# Substitutions in an antibody Fv modelled against glycine cleavage system H protein

The target was the lipoyl-binding domain of glycine cleavage system H protein from Dinoroseobacter shibae. Its site consisted mainly of β-strands and adjoining loops, where acidic side chains lay among hydrophobic ones.

Target sequence: TATIGITKHAAEQLGEVVFIELQPEGETFVKGDEIGVVESVKAASDIFAPVTGEILEANAALVETPAELNEDPEGNSWLYKIK

Starting Fv: VH: QVQLLQSGAELVRPGSSVKISCKASGYTFTSHSMHWVKQRPGQGLEWIGQIHISLKSTHYNGNFRDKATLTADKSSSTAYMHLSSLTSEDSAVYFCARYDTEYRALDYWGQGTLVTVSA VL: DIQMTQSPASLSVSVGETVTITCRASENILGLLIWYQQKQGKSPQLLVYAADNLADGVPSRFSGSGSGTQYSLKINSLQSEDFGSYYCQHYYGPVMTFGAGTKLEIK

All structures and binding changes described here came from computational prediction, and none was measured in the laboratory. Residues are numbered sequentially along each chain rather than by an antibody scheme. Binder residues are marked VH or VL, and all others belong to the target.

In the starting model, CDR-H2 lay against Glu21 and Glu34, CDR-H3 met Glu39 and the loop after it, and the VL loops covered Glu16, Val18, Phe19 and Val41. Each trial was built on and compared with the current lead, initially the starting Fv.

## Trial 1: VL Gly93 to Phe and VL Pro94 to Leu

In CDR-L3, VL Gly93 grazed Val18 and Phe19, while VL Pro94 rested on Phe19. Their replacement with Phe and Leu was strongly disfavored by the calculation. The variant had no reliable pose from which to read contacts. Exchanging both glycine and proline may have disturbed the loop's shape, but the two effects could not be separated.

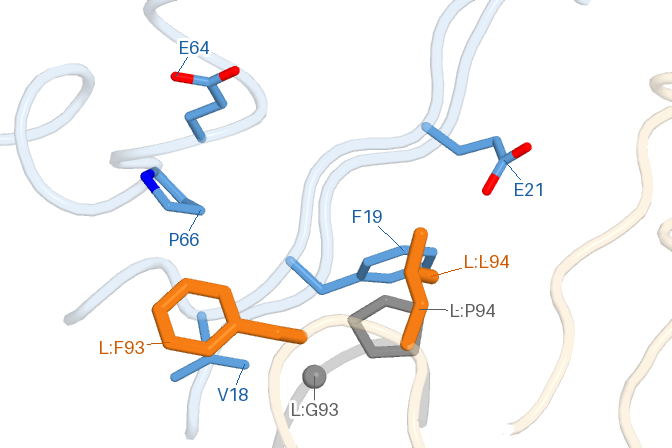
VL Gly93 to Phe and VL Pro94 to Leu are overlaid on the earlier pose near Val18 and Phe19, with old side chains in gray, new ones in orange and target residues in blue. The close-ups each come from a single predicted structure, whose polar contacts are dashed; a bond that most other predictions lack is treated as absent in the text.

## Trial 2: VH Arg104 to Thr and VL Tyr92 to Phe

VH Arg104 in CDR-H3 formed a salt bridge with Glu39, hydrogen-bonded to the backbone of Ser40 and Val41, and leaned on Ala43. VL Tyr92 in CDR-L3 lay against Val18. Changing them to Thr and Phe gave a large predicted loss and left the binding geometry uncertain. Threonine lacks arginine's reach and charge, a plausible cause, although the missing tyrosine hydroxyl may also have mattered.

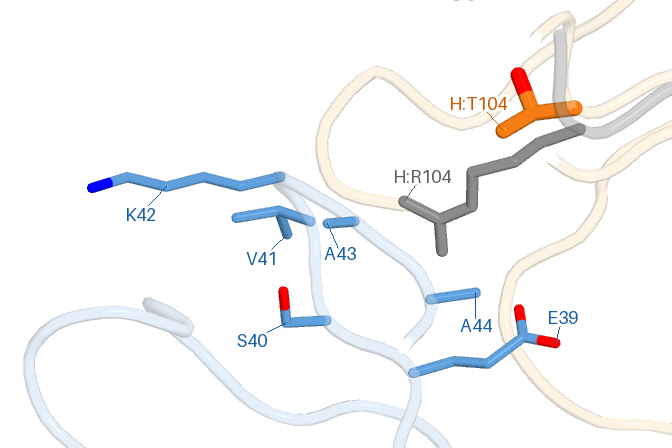
VH Arg104 to Thr is overlaid on the earlier pose beside the stretch from Glu39 to Ala44.

## Trial 3: VH Tyr99 to Phe and VL Leu30 to His

VH Tyr99 in CDR-H3 donated a hydrogen bond to Glu39, and VL Leu30 in CDR-L1 sat against Glu16 and Val41. With Phe and His in their places, the Fv was predicted to bind worse. Its placement on the target was unreliable. Phenylalanine has no hydroxyl to offer Glu39, and histidine is a more polar partner for Val41, so either could have been responsible.

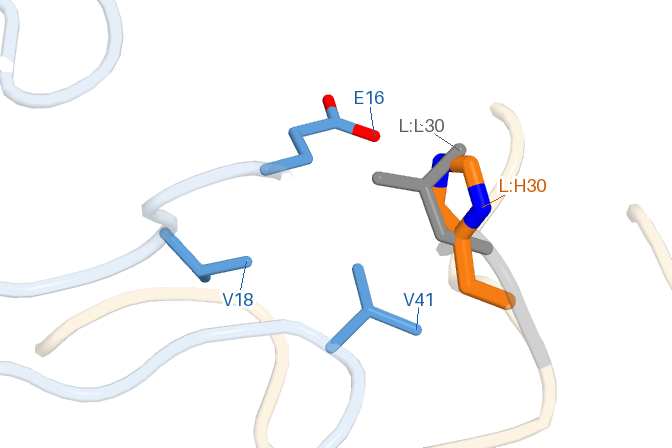
VL Leu30 to His is shown with Glu16, Val18 and Val41.

## Trial 4: VH Tyr99 to Met and VL Leu30 to Tyr

The same residues, VH Tyr99 at Glu39 and VL Leu30 at Glu16 and Val41, were changed to Met and Tyr. This pair was expected to reduce affinity sharply, and no dependable pose emerged. Both trials at these positions removed the hydroxyl and replaced the leucine with a ring, suggesting that at least one of the original features mattered.

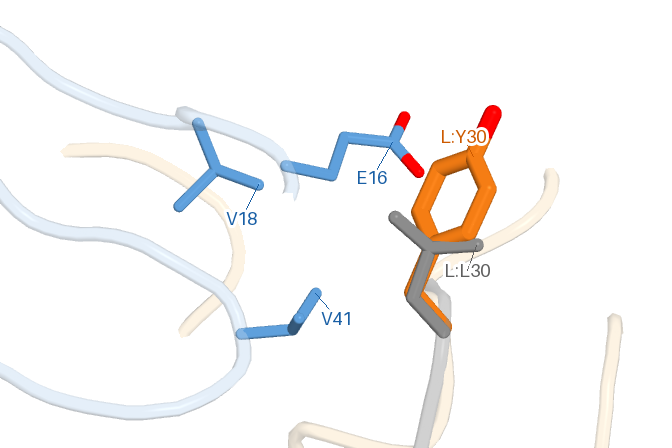
VL Leu30 to Tyr is overlaid on the earlier pose near Glu16, Val18 and Val41.

## Trial 5: VL Gly93 to Arg

VL Gly93, at the margin of Val18 and Phe19, was changed alone to Arg. Predicted binding was essentially unchanged. The arginine only brushed Val18 and formed no salt bridge. Elsewhere, VH His52 settled against Glu21 and VH Ser54 lost its hydrogen bond to Glu34. The position evidently had room for a long side chain, so size alone was unlikely to explain trial 1. The substitution was not retained.

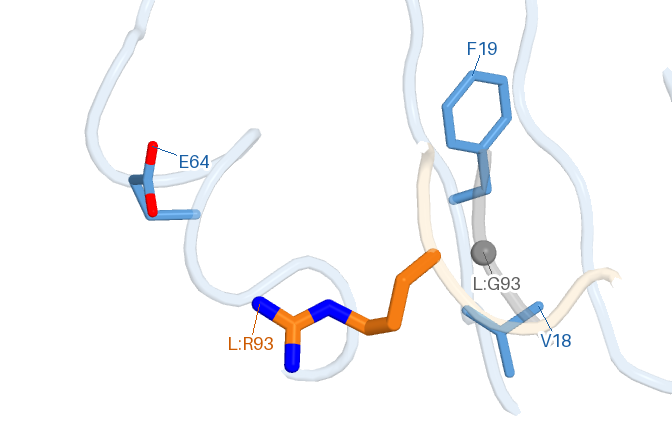
VL Gly93 to Arg is shown with Val18, Phe19 and Glu64.

## Trial 6: VH Ser57 to Ala

VH Ser57 in CDR-H2 hydrogen-bonded to Glu21. The calculation was indifferent to its replacement with Ala, which made simple van der Waals contact with the same glutamate. The hydroxyl therefore seemed dispensable, perhaps because VH His59 also bonded to Glu21. The current lead kept its serine.

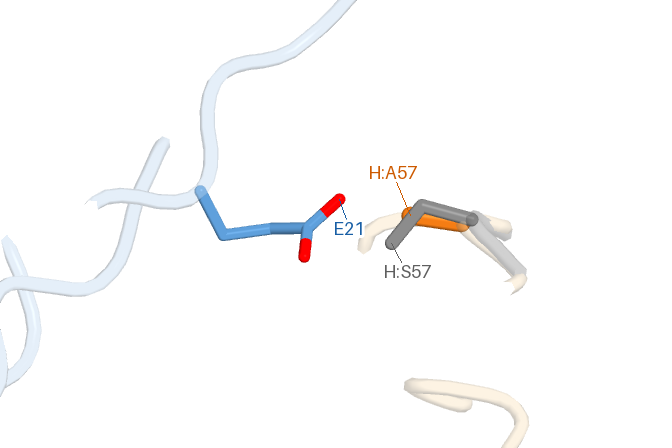
VH Ser57 to Ala is shown beside Glu21.

## Trial 7: VH Arg104 to Phe

VH Arg104, which engaged Glu39, Ala43 and the backbone of Ser40 and Val41, was changed alone to Phe. The variant was predicted to bind far worse and could not be placed with confidence. Together with trial 2, this suggested that the position needed a long, positively charged hydrogen-bond donor, for which aromatic bulk was no substitute.

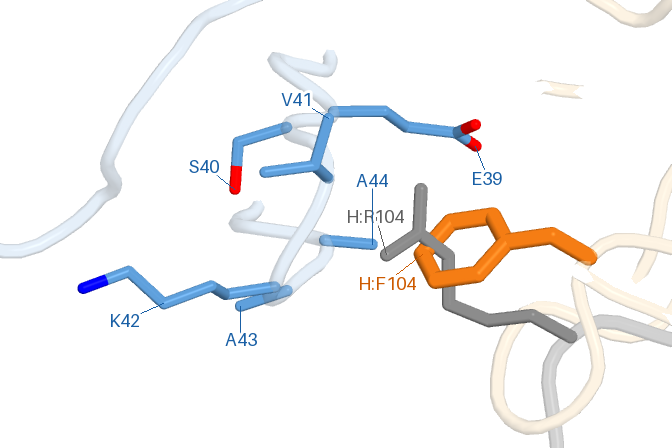
VH Arg104 to Phe is shown with the residues from Glu39 to Ala44.

## Trial 8: VH Ser54 to Lys and VH Thr101 to Arg

VH Ser54 in CDR-H2 hydrogen-bonded to Glu34, whereas VH Thr101 in CDR-H3 had no persistent contact. Substituting Lys and Arg produced a predicted gain, and this variant became the current lead.

VH Lys54 lay along Glu34 and formed a salt bridge with it. VH Arg101 paired with Asp46, rested on Ala44 and hydrogen-bonded to that residue's backbone. VH His52 also gained contact with Glu21, and VL Met96 with Phe19. Long basic side chains reaching nearby carboxylates probably explained the gain, though neither was tested alone.

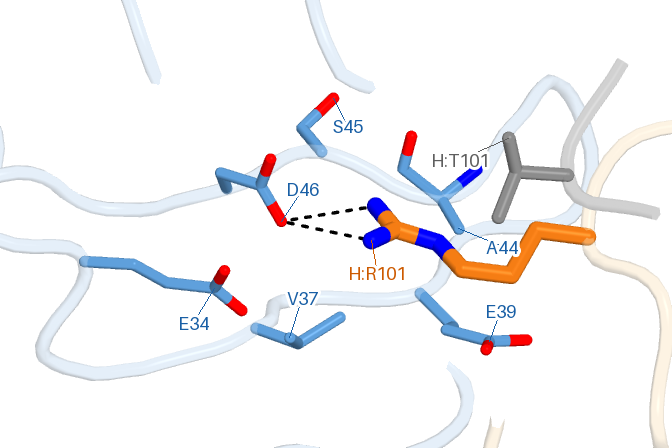
VH Thr101 to Arg is shown with Glu39, Ala44 and Asp46.

## Trial 9: VH Ser57 to Lys

VH Ser57, still hydrogen-bonded to Glu21, was changed to Lys. The substitution was disfavored by the calculation and was dropped. The lysine lay against Glu21 and Pro24 without forming a salt bridge. VH His59 gained packing on Glu21 and VL Gly93 a backbone hydrogen bond to Val18, but contacts were lost between VH Leu55 and Gln23, VH Arg104 and Ala43, and VL Met96 and Phe19. Since alanine had been tolerated, the longer side chain probably unsettled the fit.

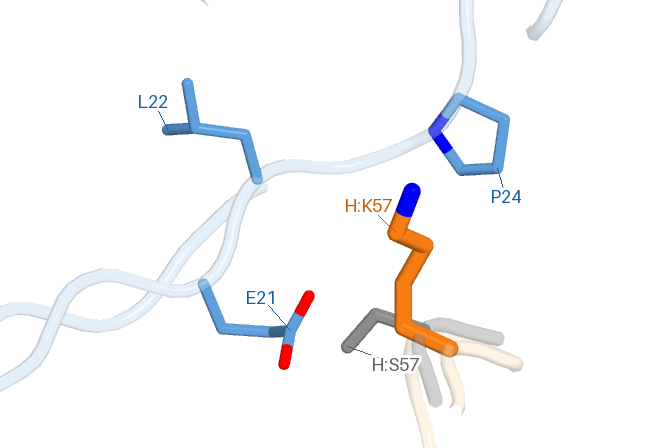
VH Ser57 to Lys is shown with Glu21, Leu22 and Pro24.

## Trial 10: VL Tyr91 to Arg

VL Tyr91 in CDR-L3 made no lasting contact with the target. Its replacement with Arg was expected to enhance affinity and was carried forward.

The arginine lay against Phe19 and formed a salt bridge with Glu39, apparently suiting a spot where an aromatic ring neighbored a carboxylate. VH Gln50 gained a hydrogen bond to Glu21, while VH His59 and VH Tyr99 packed against Phe19 and Glu39, respectively. VH Lys54 lost its packing on Glu34, and VH Arg104 gave up both Ala43 and its salt bridge to Glu39. The backbone hydrogen bonds of VH Arg104 persisted, hinting that they were its more durable role.

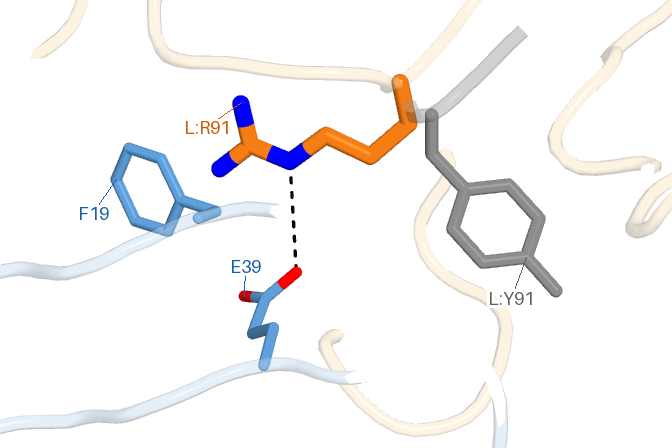
VL Tyr91 to Arg is shown with Phe19 and Glu39.

## Trial 11: VH Gln50 to Trp and VH Arg101 to Thr

VH Gln50 hydrogen-bonded to Glu21, and VH Arg101 contacted Ala44 and paired with Asp46. Changing the first to Trp and returning the second to Thr gave a predicted loss, so the current lead stood.

The tryptophan covered Phe19 and Glu21, VH His59 lost Phe19, and VH Lys54 regained packing on Glu34. The threonine only skimmed Glu39 and Ala44. Losing the Asp46 salt bridge was a likely cost, but the tryptophan, which made no hydrogen bond to Glu21, may have contributed.

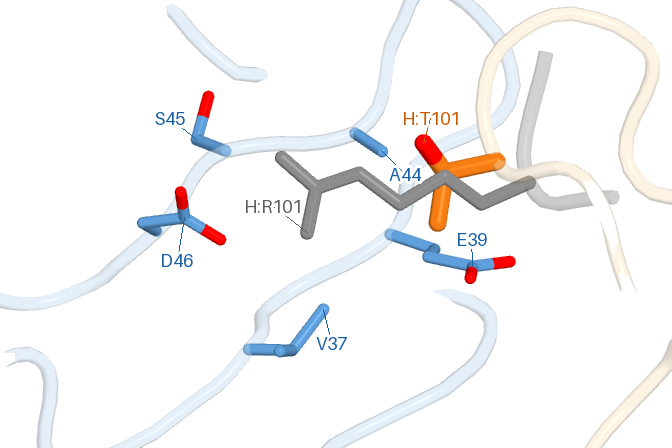
VH Arg101 to Thr is shown with Glu39, Ala44 and Asp46.

## Trial 12: VL Leu32 to Phe and VL Arg91 to Lys

VL Leu32 in CDR-L1 rested on Val18, and VL Arg91 engaged Phe19 and Glu39. The variant with Phe and Lys was predicted to bind worse and was set aside.

Lysine preserved the salt bridge but not the Phe19 contact, and phenylalanine left Val18 and scarcely reached Val41. VH Tyr99 also disengaged from Glu39, and VH His59 lost its hydrogen bond to Glu21. Keeping the charge was apparently insufficient when the surrounding contacts loosened, whichever substitution caused that.

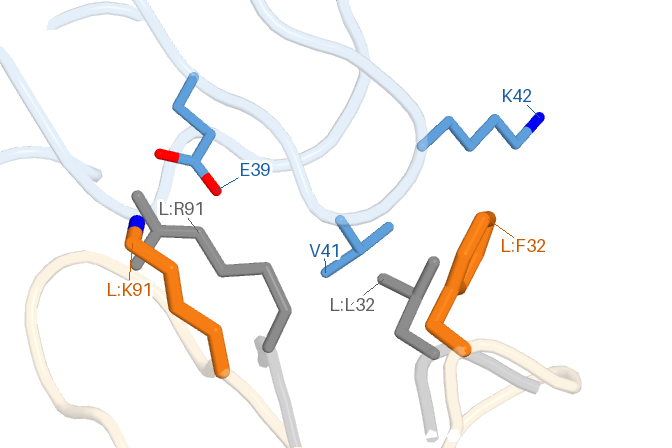
VL Arg91 to Lys and VL Leu32 to Phe are shown near Glu39, Val41 and Lys42, with the old binder overlaid on the new pose.

## Trial 13: VH His52 to Asn and VH Ile53 to Pro

In CDR-H2, VH His52 lay against Glu21, and VH Ile53 had no stable contact. Their change to Asn and Pro was favored by the calculation, making this variant the current lead.

The asparagine kept the Glu21 contact and added a hydrogen bond, while VH His59 lost its own bond to that residue. VH Lys56 now reached Pro24 and Glu27, and VH Gln50 met Phe19. The proline stayed clear of the target and may have helped by shaping the loop, but its effect could not be distinguished from that of the asparagine.

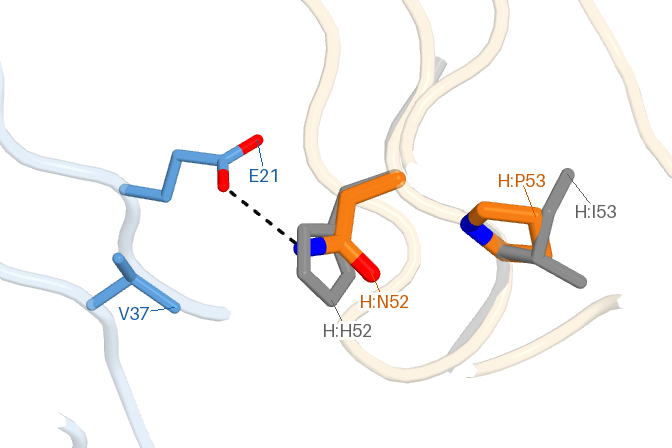
VH His52 to Asn and VH Ile53 to Pro are shown with Glu21 and Val37.

## Trial 14: VL Arg91 to Tyr and VL Pro94 to Gly

VL Arg91 and VL Pro94 both contacted Phe19, and the arginine also paired with Glu39. Replacing them with Tyr and Gly was expected to reduce affinity greatly, and neither change was kept.

Tyrosine maintained the Phe19 contact without the salt bridge, and glycine hardly reached the ring. VH Arg104 gained packing on Val41, but VH Gln50 left Phe19 and VH Lys56 left Pro24 and Glu27. The loss of charge agreed with trial 10 as a likely cause, possibly compounded by a more flexible loop.

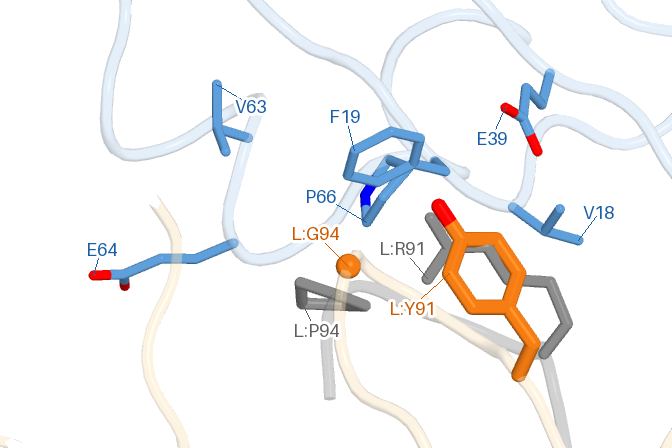
VL Arg91 to Tyr and VL Pro94 to Gly are shown with Val18, Phe19 and Glu39.

## Trial 15: VL Arg91 to Asn and VL Pro94 to Leu

VL Arg91, at Phe19 and Glu39, and VL Pro94, at Phe19, were changed to Asn and Leu. The result was a large predicted loss, and the current lead was retained.

Asparagine made only marginal contact with Glu39, whereas leucine touched Phe19, Val63 and Glu64. VH Arg104 resumed its salt bridge to Glu39 but lost its hydrogen bond to the Val41 backbone. VH Ser57 packed against Glu21, while VH Gln50 lost Phe19 and VH Lys56 lost Pro24. The added contacts apparently could not make up for the missing arginine, the altered loop, or both.

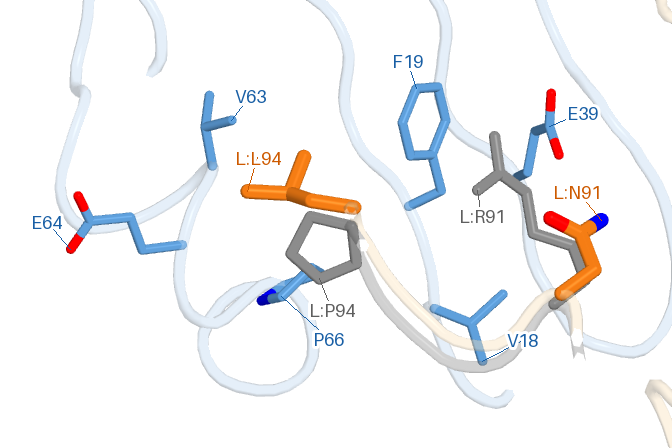
VL Pro94 to Leu and VL Arg91 to Asn are shown with Phe19, Glu39, Val63 and Glu64.

## The final design

The best design overall came from trial 13. It carried VH His52 to Asn, VH Ile53 to Pro, VH Ser54 to Lys, VH Thr101 to Arg and VL Tyr91 to Arg. It was predicted to bind far better than the starting Fv, with moderate confidence in the modelled interface.

Final Fv: VH: QVQLLQSGAELVRPGSSVKISCKASGYTFTSHSMHWVKQRPGQGLEWIGQINPKLKSTHYNGNFRDKATLTADKSSSTAYMHLSSLTSEDSAVYFCARYDREYRALDYWGQGTLVTVSA VL: DIQMTQSPASLSVSVGETVTITCRASENILGLLIWYQQKQGKSPQLLVYAADNLADGVPSRFSGSGSGTQYSLKINSLQSEDFGSYYCQHRYGPVMTFGAGTKLEIK

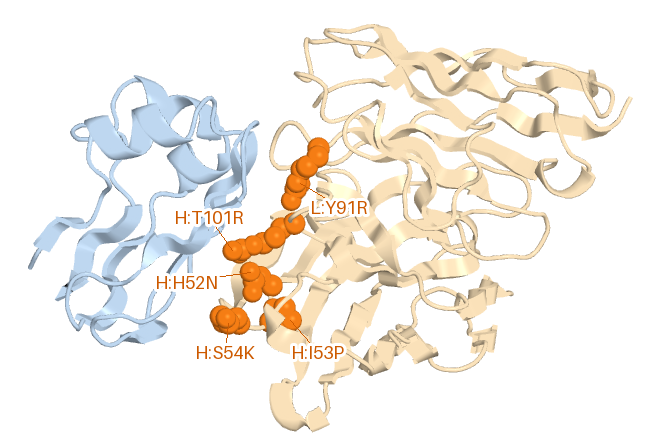
The whole final complex is shown with the target in pale blue, the binder in pale orange and the side chains that differ from the start as orange spheres.

## What the predictions favored at this site

The predictions favored long basic side chains placed to reach the target's carboxylates. The clearest support was for VL Arg91, spanning Glu39 and Phe19, and for VH Arg104, bonded to the Ser40 and Val41 backbone. VH Lys54 at Glu34 and VH Arg101 at Asp46 were favored as a pair, and VH Lys56 formed a further salt bridge with Glu27 in the final model. Glu21 was served by small neutral donors, VH Asn52 and VH Ser57, although alanine was tolerated at the latter position.

The hydrophobic part of the site was covered by VL Leu30 at Val41, VL Leu32 and VL Tyr92 at Val18, and VL Pro94 at Phe19, with VH Leu55 over Ile35 and Gly36. The calculations favored keeping these VL residues and the hydroxyl of VH Tyr99 at Glu39, though each was changed only alongside another substitution. They argued against replacing VL Arg91 or VH Arg104, and against adding positive charge that found no partner, which brought no predicted benefit at VL position 93 and a predicted loss at VH position 57.